# Reading a nanobody interface with a DUF3006 protein

The target is a DUF3006 domain-containing protein from Marinilactibacillus.

Target sequence: MKVVFESLENNLAKLVPDSKSDEIIVRKEMLPKGCKIGDVLEIEQSDKDAEVSVKILRSETKKRFQANKEKRQRLLKRKH

Starting nanobody, numbered sequentially along the chain: QVQLQESGGGLVQAGDSLRLSCAASGRHIRISIMGWFRQAPGKEREFVAGINIYFDKAHYADFVKGRFTISRDNVKNTVYLQMNSLKPEDTAVYYCAASTLLQRPGKIGDNAYWGQGTQVTVSS

Folding the sequences together gives this model.
């Protein structure tokens, strides 16, 4: 499941799914090291031990960052 | 606020089956995990079974695997515990629990919402 790391408050991280599902809350300790607000993450649960894991999708994070930058630049050009 | 309502407990004989139900309600329900714990007299509350709502995956305590099955009804926000081949040592108050935190189901006890409990008594 893909989510965006939206905010961190009182050691609780808010993760927003790409779907219209409700936000997901996890403890900060579940986030991978180097995780930053705005990162695209993948959440999985192991079939074997029911552990929940979170990983950074670095390629998807870069894609979305670049797409947002290009969209903003197109909007600024239209206003001139 | 999450409110949990258990039902289905009772007095049965060894070898019988029971089905427990837990209905979740509340205005802004963001439940990630639901599960069942039990507490026998003089013992600590222990994890029985849990289900992750997002992945629809179940996890069981080692002592109940093969005899108990947790399931859910997405439409009714309800989880069930089917208990088969009941033994006298399964006698306990069974509590429904829910957490808004996504985590391993066996860990939901720390910041969980709890039901009132339903008594299961298994006679020999």

All structures and binding outcomes here are computational predictions, and none comes from an assay.

## L101I and Q103E

In the binder's CDR3, L101 rests against target L12, I25 and R27, while Q103 grazes target V52. What do L101I and Q103E do to binding?

Result: They strengthen predicted binding, and this mutant becomes the running best. I101 adds target V26 to its contacts, and E103 forms a salt bridge with target R27, although binder L102 leaves target I43. Isoleucine's branched shape and the new charge pair could each be helping.

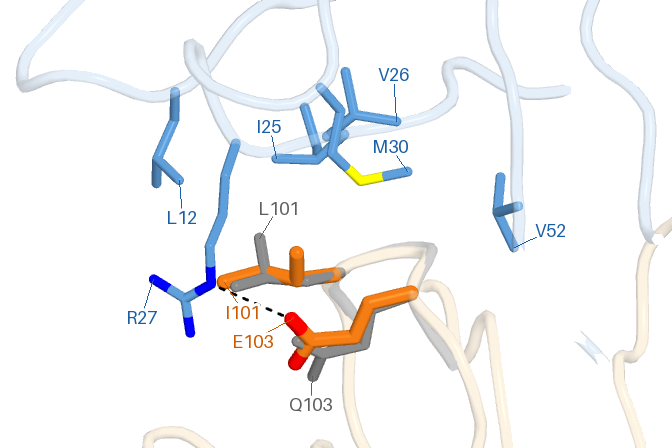
L101I and Q103E near target L12, I25, V26 and R27, with old side chains gray, new ones orange and target residues blue. Each close-up shows one of several predicted models, with close polar atoms joined by dashes; a bond that most other predictions lack is treated as absent in the text.

## I101N and R104T

Binder I101 now covers target L12, I25, V26 and R27, and binder R104 forms a salt bridge with target E51. After I101N and R104T, does the nanobody bind more or less avidly?

Result: Less avidly, the model suggests. N101 only skims its patch, and T104 trades the salt bridge for a hydrogen bond to the target's V52 backbone. A small polar amide probably suits this largely nonpolar surface poorly.

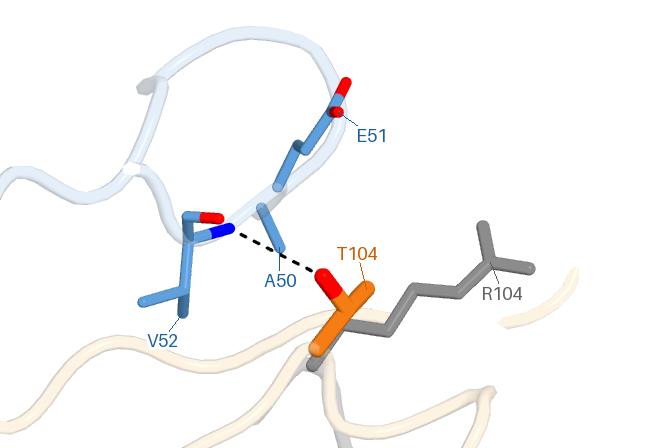
R104T beside target A50, E51 and V52.

## Y54L and I101M

In CDR2, Y54 lies against target M1 and I24 and hydrogen-bonds to the target's E23 backbone. Is a mutant with Y54L and I101M better than the running best, worse, or the same?

Result: Worse, by prediction. The model cannot place this binder reliably, so there are no contacts to explain the loss.

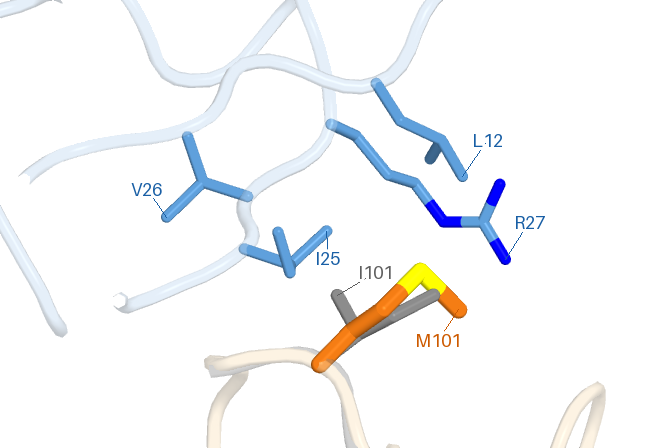
I101M with target L12, I25, V26 and R27.

## R30Q and K57T

Binder R30, in CDR1, touches target S21, D22 and E23, forming a salt bridge with D22. Binder K57, in CDR2, pairs with target D47 and the Q45 backbone. What do R30Q and K57T do to binding?

Result: Nothing notable; predicted binding holds steady, and the running best stays. Q30 still touches D22 and T57 hydrogen-bonds to Q45, but both salt bridges disappear. These charge pairs may be worth little, perhaps because water competes for them.

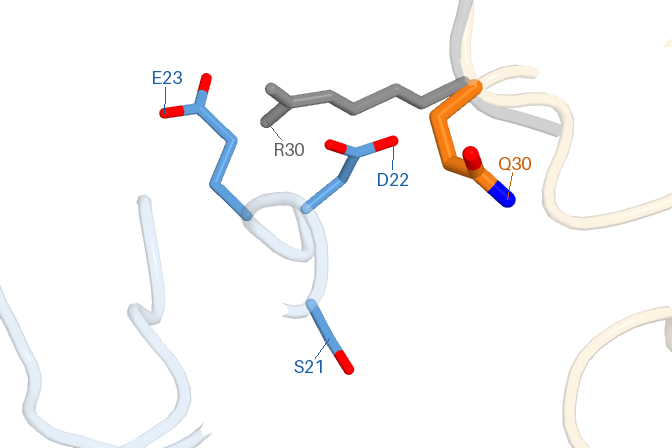
R30Q near target S21, D22 and E23.

## R104A and K107R

Binder R104 pairs with target E51, while K107, further along CDR3, has no lasting partner on the target. After R104A and K107R, is binding more or less avid?

Result: More avid in the model, making this the running best. A104 stays against E51, and R107 takes over the salt bridge. The loop may fit better with a small residue close in and the charge supplied from 107.

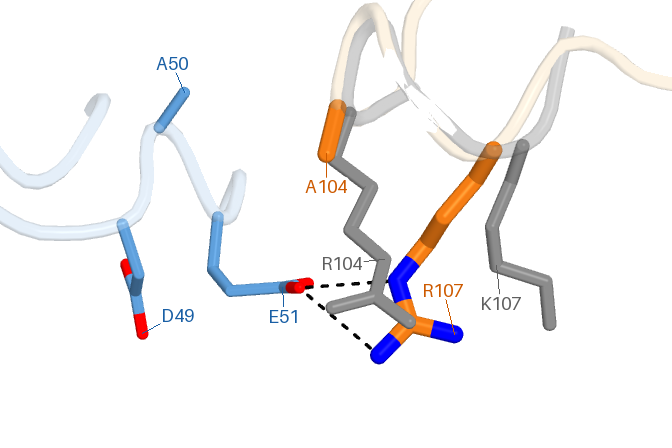
R104A and K107R beside target D49, A50 and E51.

## A104I and R107K

Binder A104 and R107 both engage target E51. Is the mutant with A104I and R107K better, worse or the same?

Result: Worse, as computed. I104 merely brushes target A50 and E51, K107 makes no bridge, and binder L102 loses target V52. Isoleucine may crowd the loop, and lysine may lack the reach and broad hydrogen-bonding head of arginine.

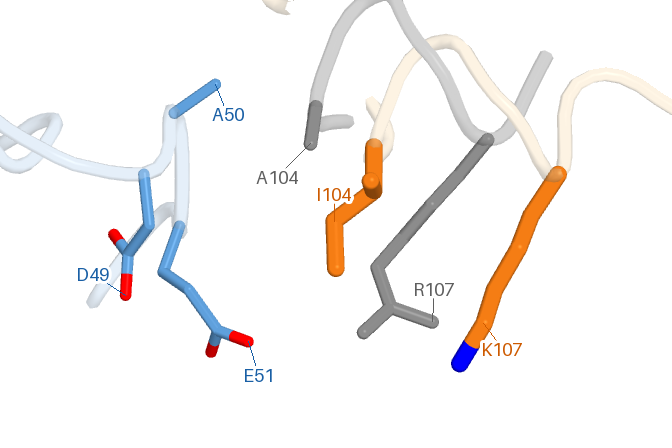
A104I and R107K beside target D49, A50 and E51.

## T100D and R107Y

In CDR3, T100 lightly touches target I25, and R107 holds target E51. What do T100D and R107Y do to binding?

Result: They weaken predicted binding. D100 touches I25 just as lightly, and Y107 finds no stable partner. Losing the charge pair is a likely cause, though an acid beside nonpolar I25 could also cost something.

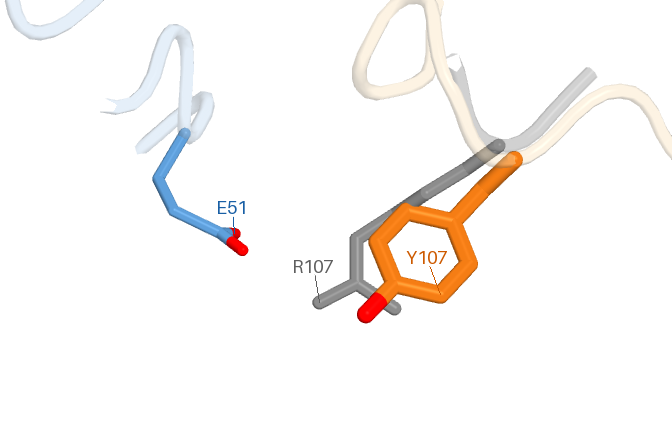
R107Y with target E51.

## I29S and Y54H

Binder I29, in CDR1, stays clear of the target, while Y54 contacts target M1, I24 and the E23 backbone. After I29S and Y54H, does the nanobody bind more or less avidly?

Result: More avidly, the prediction says, and this becomes the running best. S29 also stays clear, and H54 keeps only I24. With contacts lost and none gained, the interface does not explain the improvement.

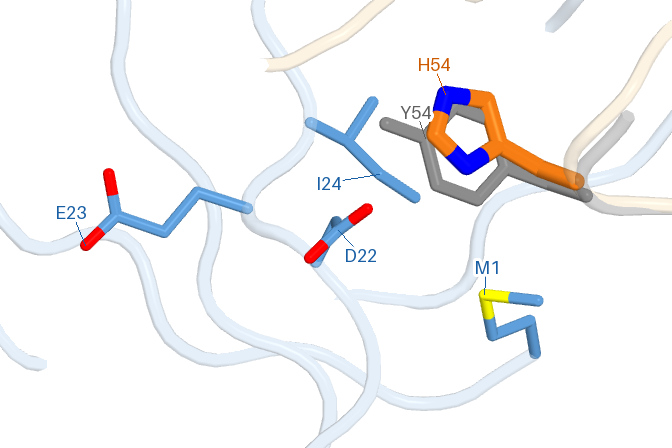
Y54H near target M1, D22, E23 and I24.

## S32L and G106N

Neither S32 in CDR1 nor G106 in CDR3 has a lasting target contact. How does a mutant with S32L and G106N compare with the running best?

Result: It is predicted to be worse. L32 reaches target I24 and N106 stays unengaged, while binder N52 loses its hydrogen bond to target Q45. Other contacts grow, but the added bulk may shift the binder's seating.

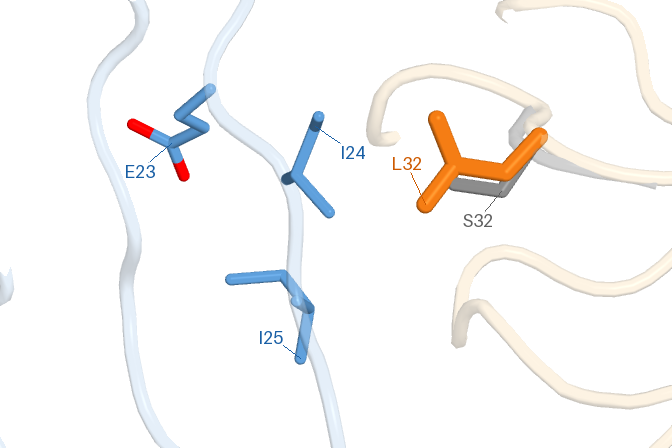
S32L near target E23, I24 and I25.

## M34L and G106N

Binder M34, in CDR1, makes no regular contact with the target, and neither does G106. What do M34L and G106N do to binding?

Result: Nothing notable in the prediction, so neither is carried forward. Both new residues remain off the interface. G106N appears tolerated, which points toward S32L as the trouble in the previous mutant.

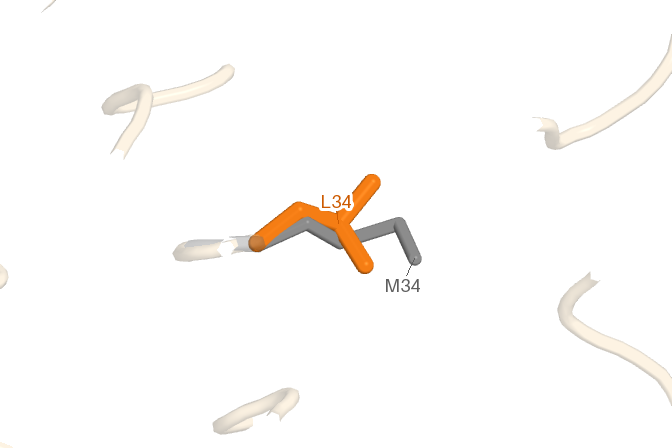
M34L, with no target residue near enough to draw.

## S29G and H54Y

Binder S29 is off the interface, and H54 leans on target I24. After S29G and H54Y, is binding more or less avid?

Result: Less avid, as modelled. Y54 regains target M1 and the hydrogen bond to the E23 backbone, so more contacts need not mean a better design. Either tyrosine fits less well than it appears to, or glycine loosens CDR1.

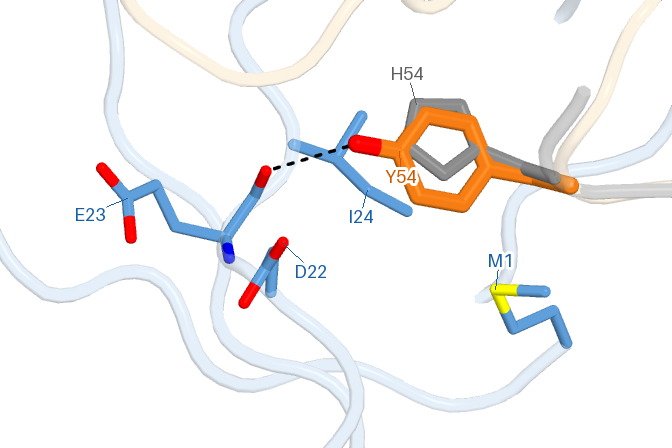
H54Y near target M1, D22, E23 and I24.

## I101Y and D110L

Binder I101 spans target L12, I25, V26 and R27, whereas D110, in CDR3, has no target partner. Is the mutant with I101Y and D110L better, worse or the same?

Result: Worse, by prediction. Y101 loses V26, and L110 gains nothing. A flat ring may fit this patch less closely, though removing the aspartate could also unsettle the loop.

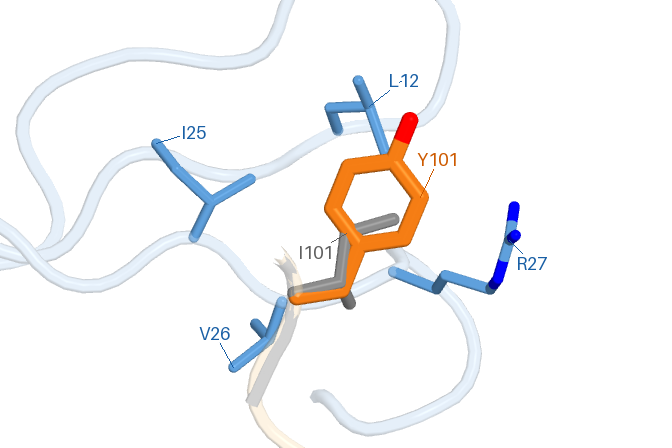
I101Y against target L12, I25, V26 and R27.

## I101L and R107N

Binder I101 sits on that same patch, and R107 pairs with target E51. What do I101L and R107N do to binding?

Result: They weaken computed binding. L101 misses target V26, as it did in the starting design, and the short, neutral N107 leaves E51. Both losses plausibly contribute.

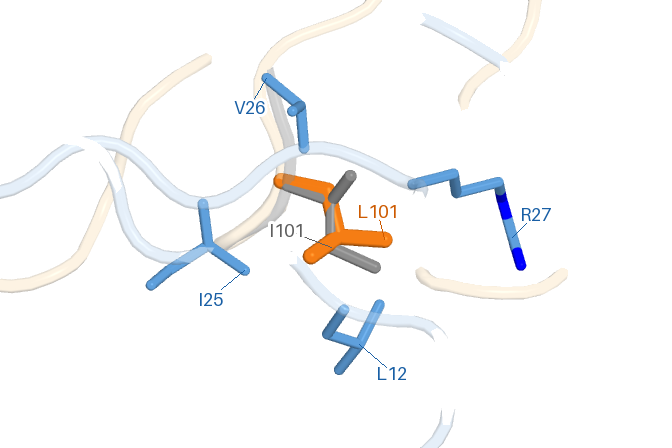
I101L against target L12, I25, V26 and R27.

## L102F and A104S

Binder L102 nestles against target I24 and V52 and makes a backbone-to-backbone hydrogen bond with target I25. A104 touches target E51. After L102F and A104S, does the nanobody bind more or less avidly?

Result: Less avidly, the model indicates. F102 keeps those contacts and adds target V26 and I43, and S104 hydrogen-bonds to E51. However, I101 loses its contact with I25, so the larger ring may be displacing its neighbor.

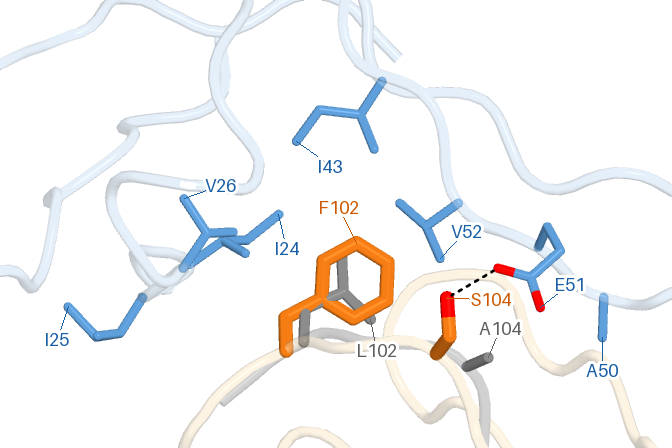
L102F and A104S among target I24, I25, V26, I43, E51 and V52.

## H54P and N111G

Binder H54 touches target I24, and N111, in CDR3, grazes target R27. Where does a mutant with H54P and N111G stand against the running best?

Result: It is predicted to be about the same, and the running best stays. P54 still touches I24 and G111 leaves the target, so position 54 seems not to require an aromatic ring. I101 loses target I25 here too, which weakens that explanation for the previous mutant.

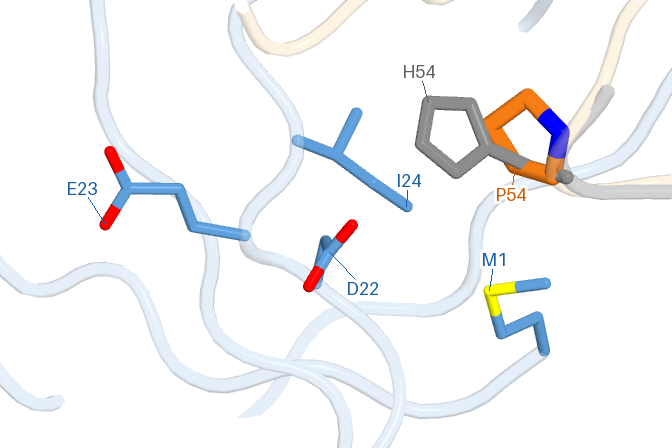
H54P near target M1, D22, E23 and I24.

## I101Q and L102V

Binder I101 and L102 together cover the target strand from I24 to R27, along with L12 and V52. What do I101Q and L102V do to binding?

Result: They weaken predicted binding. Q101 retains only L12, though V102 keeps the backbone bond and adds V26. Binder A104 and R107 both let go of target E51, suggesting that a poorer fit here spreads along CDR3.

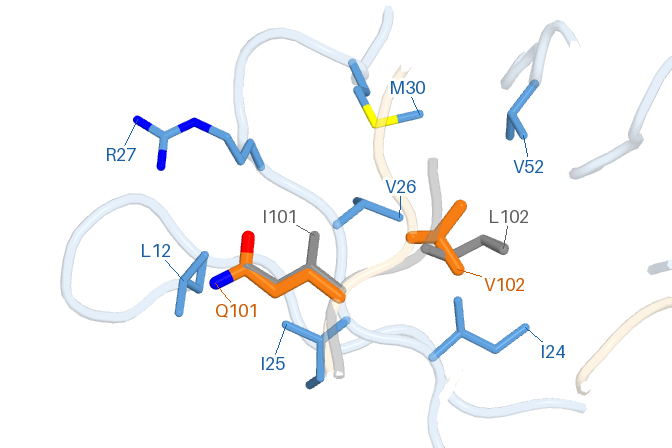
I101Q and L102V near target L12, I24, I25, V26, R27 and V52.

## E103W and A104L

Binder E103 forms a salt bridge with target R27, and A104 rests against target E51. After E103W and A104L, is binding more or less avid?

Result: Far less avid, according to the model. W103 just brushes target M30, and L104 skims target A50 and E51. The bridges from binder 103 and 107 both vanish, and I101 loses R27. Removing the acid while adding bulk probably unseats the loop.

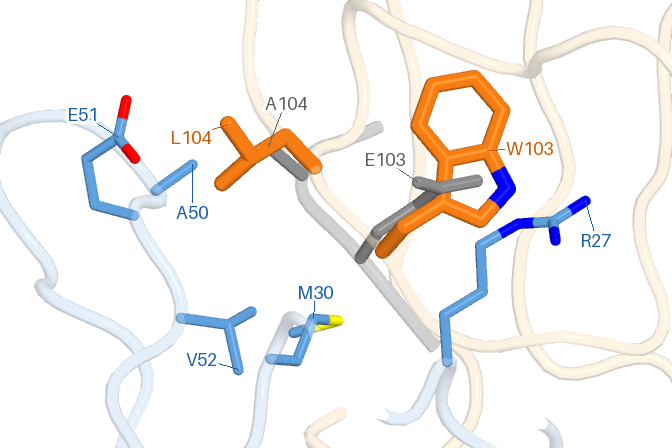
E103W and A104L near target R27, M30, A50 and E51.

## I101T and A104Y

Binder I101 contacts target L12, I25, V26 and R27, and A104 contacts target E51. Is the mutant with I101T and A104Y better, worse or the same?

Result: Worse, as computed. T101 holds only I25, while Y104 lies against target A50 and E51. Threonine branches like isoleucine but is smaller and polar, so branching alone seems insufficient.

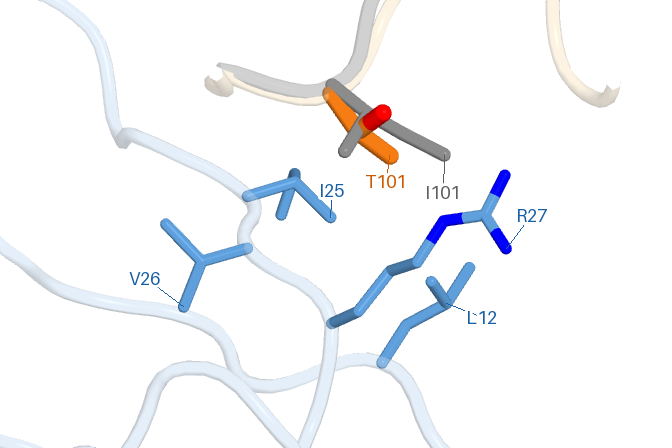
I101T against target L12, I25, V26 and R27.

## H59L and I101Y

In CDR2, H59 touches target D49 and A50, while I101 occupies its usual patch. What do H59L and I101Y do to binding?

Result: They greatly weaken predicted binding. L59 keeps only A50, Y101 again misses target V26, and binder E103 loses its bridge to target R27. The drop exceeds that of the earlier I101Y mutant, hinting that H59 matters.

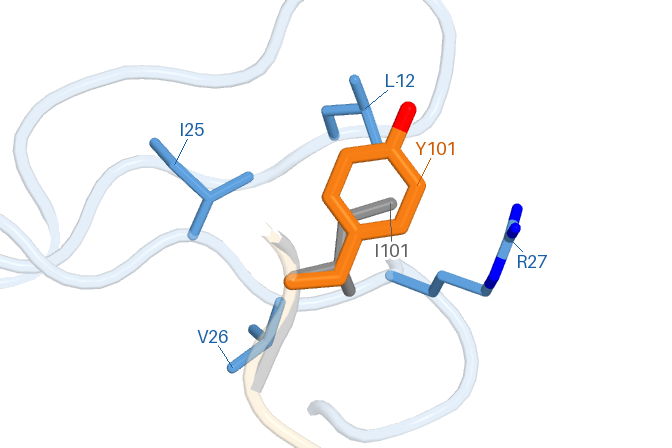
I101Y beside target L12, I25, V26 and R27.

## What this target wants from a binder

The best design carries I29S, Y54H, L101I, Q103E, R104A and K107R. It is predicted to bind far better than the start, with moderate confidence in the modelled interface.

Final sequence: QVQLQESGGGLVQAGDSLRLSCAASGRHSRISIMGWFRQAPGKEREFVAGINIHFDKAHYADFVKGRFTISRDNVKNTVYLQMNSLKPEDTAVYYCAASTILEAPGRIGDNAYWGQGTQVTVSS

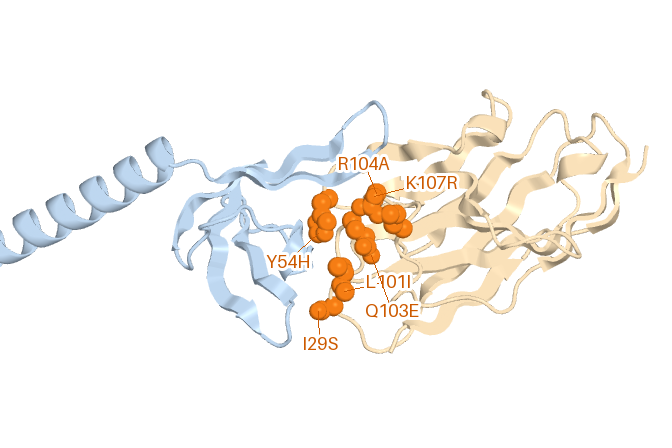
The final complex, with the target pale blue, the binder pale orange and side chains that differ from the start as orange spheres.

Because substitutions came in pairs, each position's importance is an inference. The predictions favor an interface carried by CDR3. Binder 101 does best as isoleucine, the only residue tried there that is seen to reach target V26 along with L12, I25 and R27. Leucine at 102 fits against target I24 and V52 while its backbone bonds to I25.

The models also favor glutamate at binder 103 for target R27, and both of the largest losses break that pair. Target E51 is best served by arginine at binder 107 with a small alanine at 104.

In CDR2, the favored design keeps N52 on target Q45, F55 on target M1 and I43, and H59 on target D49 and A50. Binder 54 accepts histidine or proline against target I24, and the charges at binder 30 and 57 look dispensable.

The predictions discourage polar or aromatic residues at binder 101, bulk at 32, 102 or 104, and giving up the charge at 103 or 107. Extra contacts alone are no reason to keep a substitution.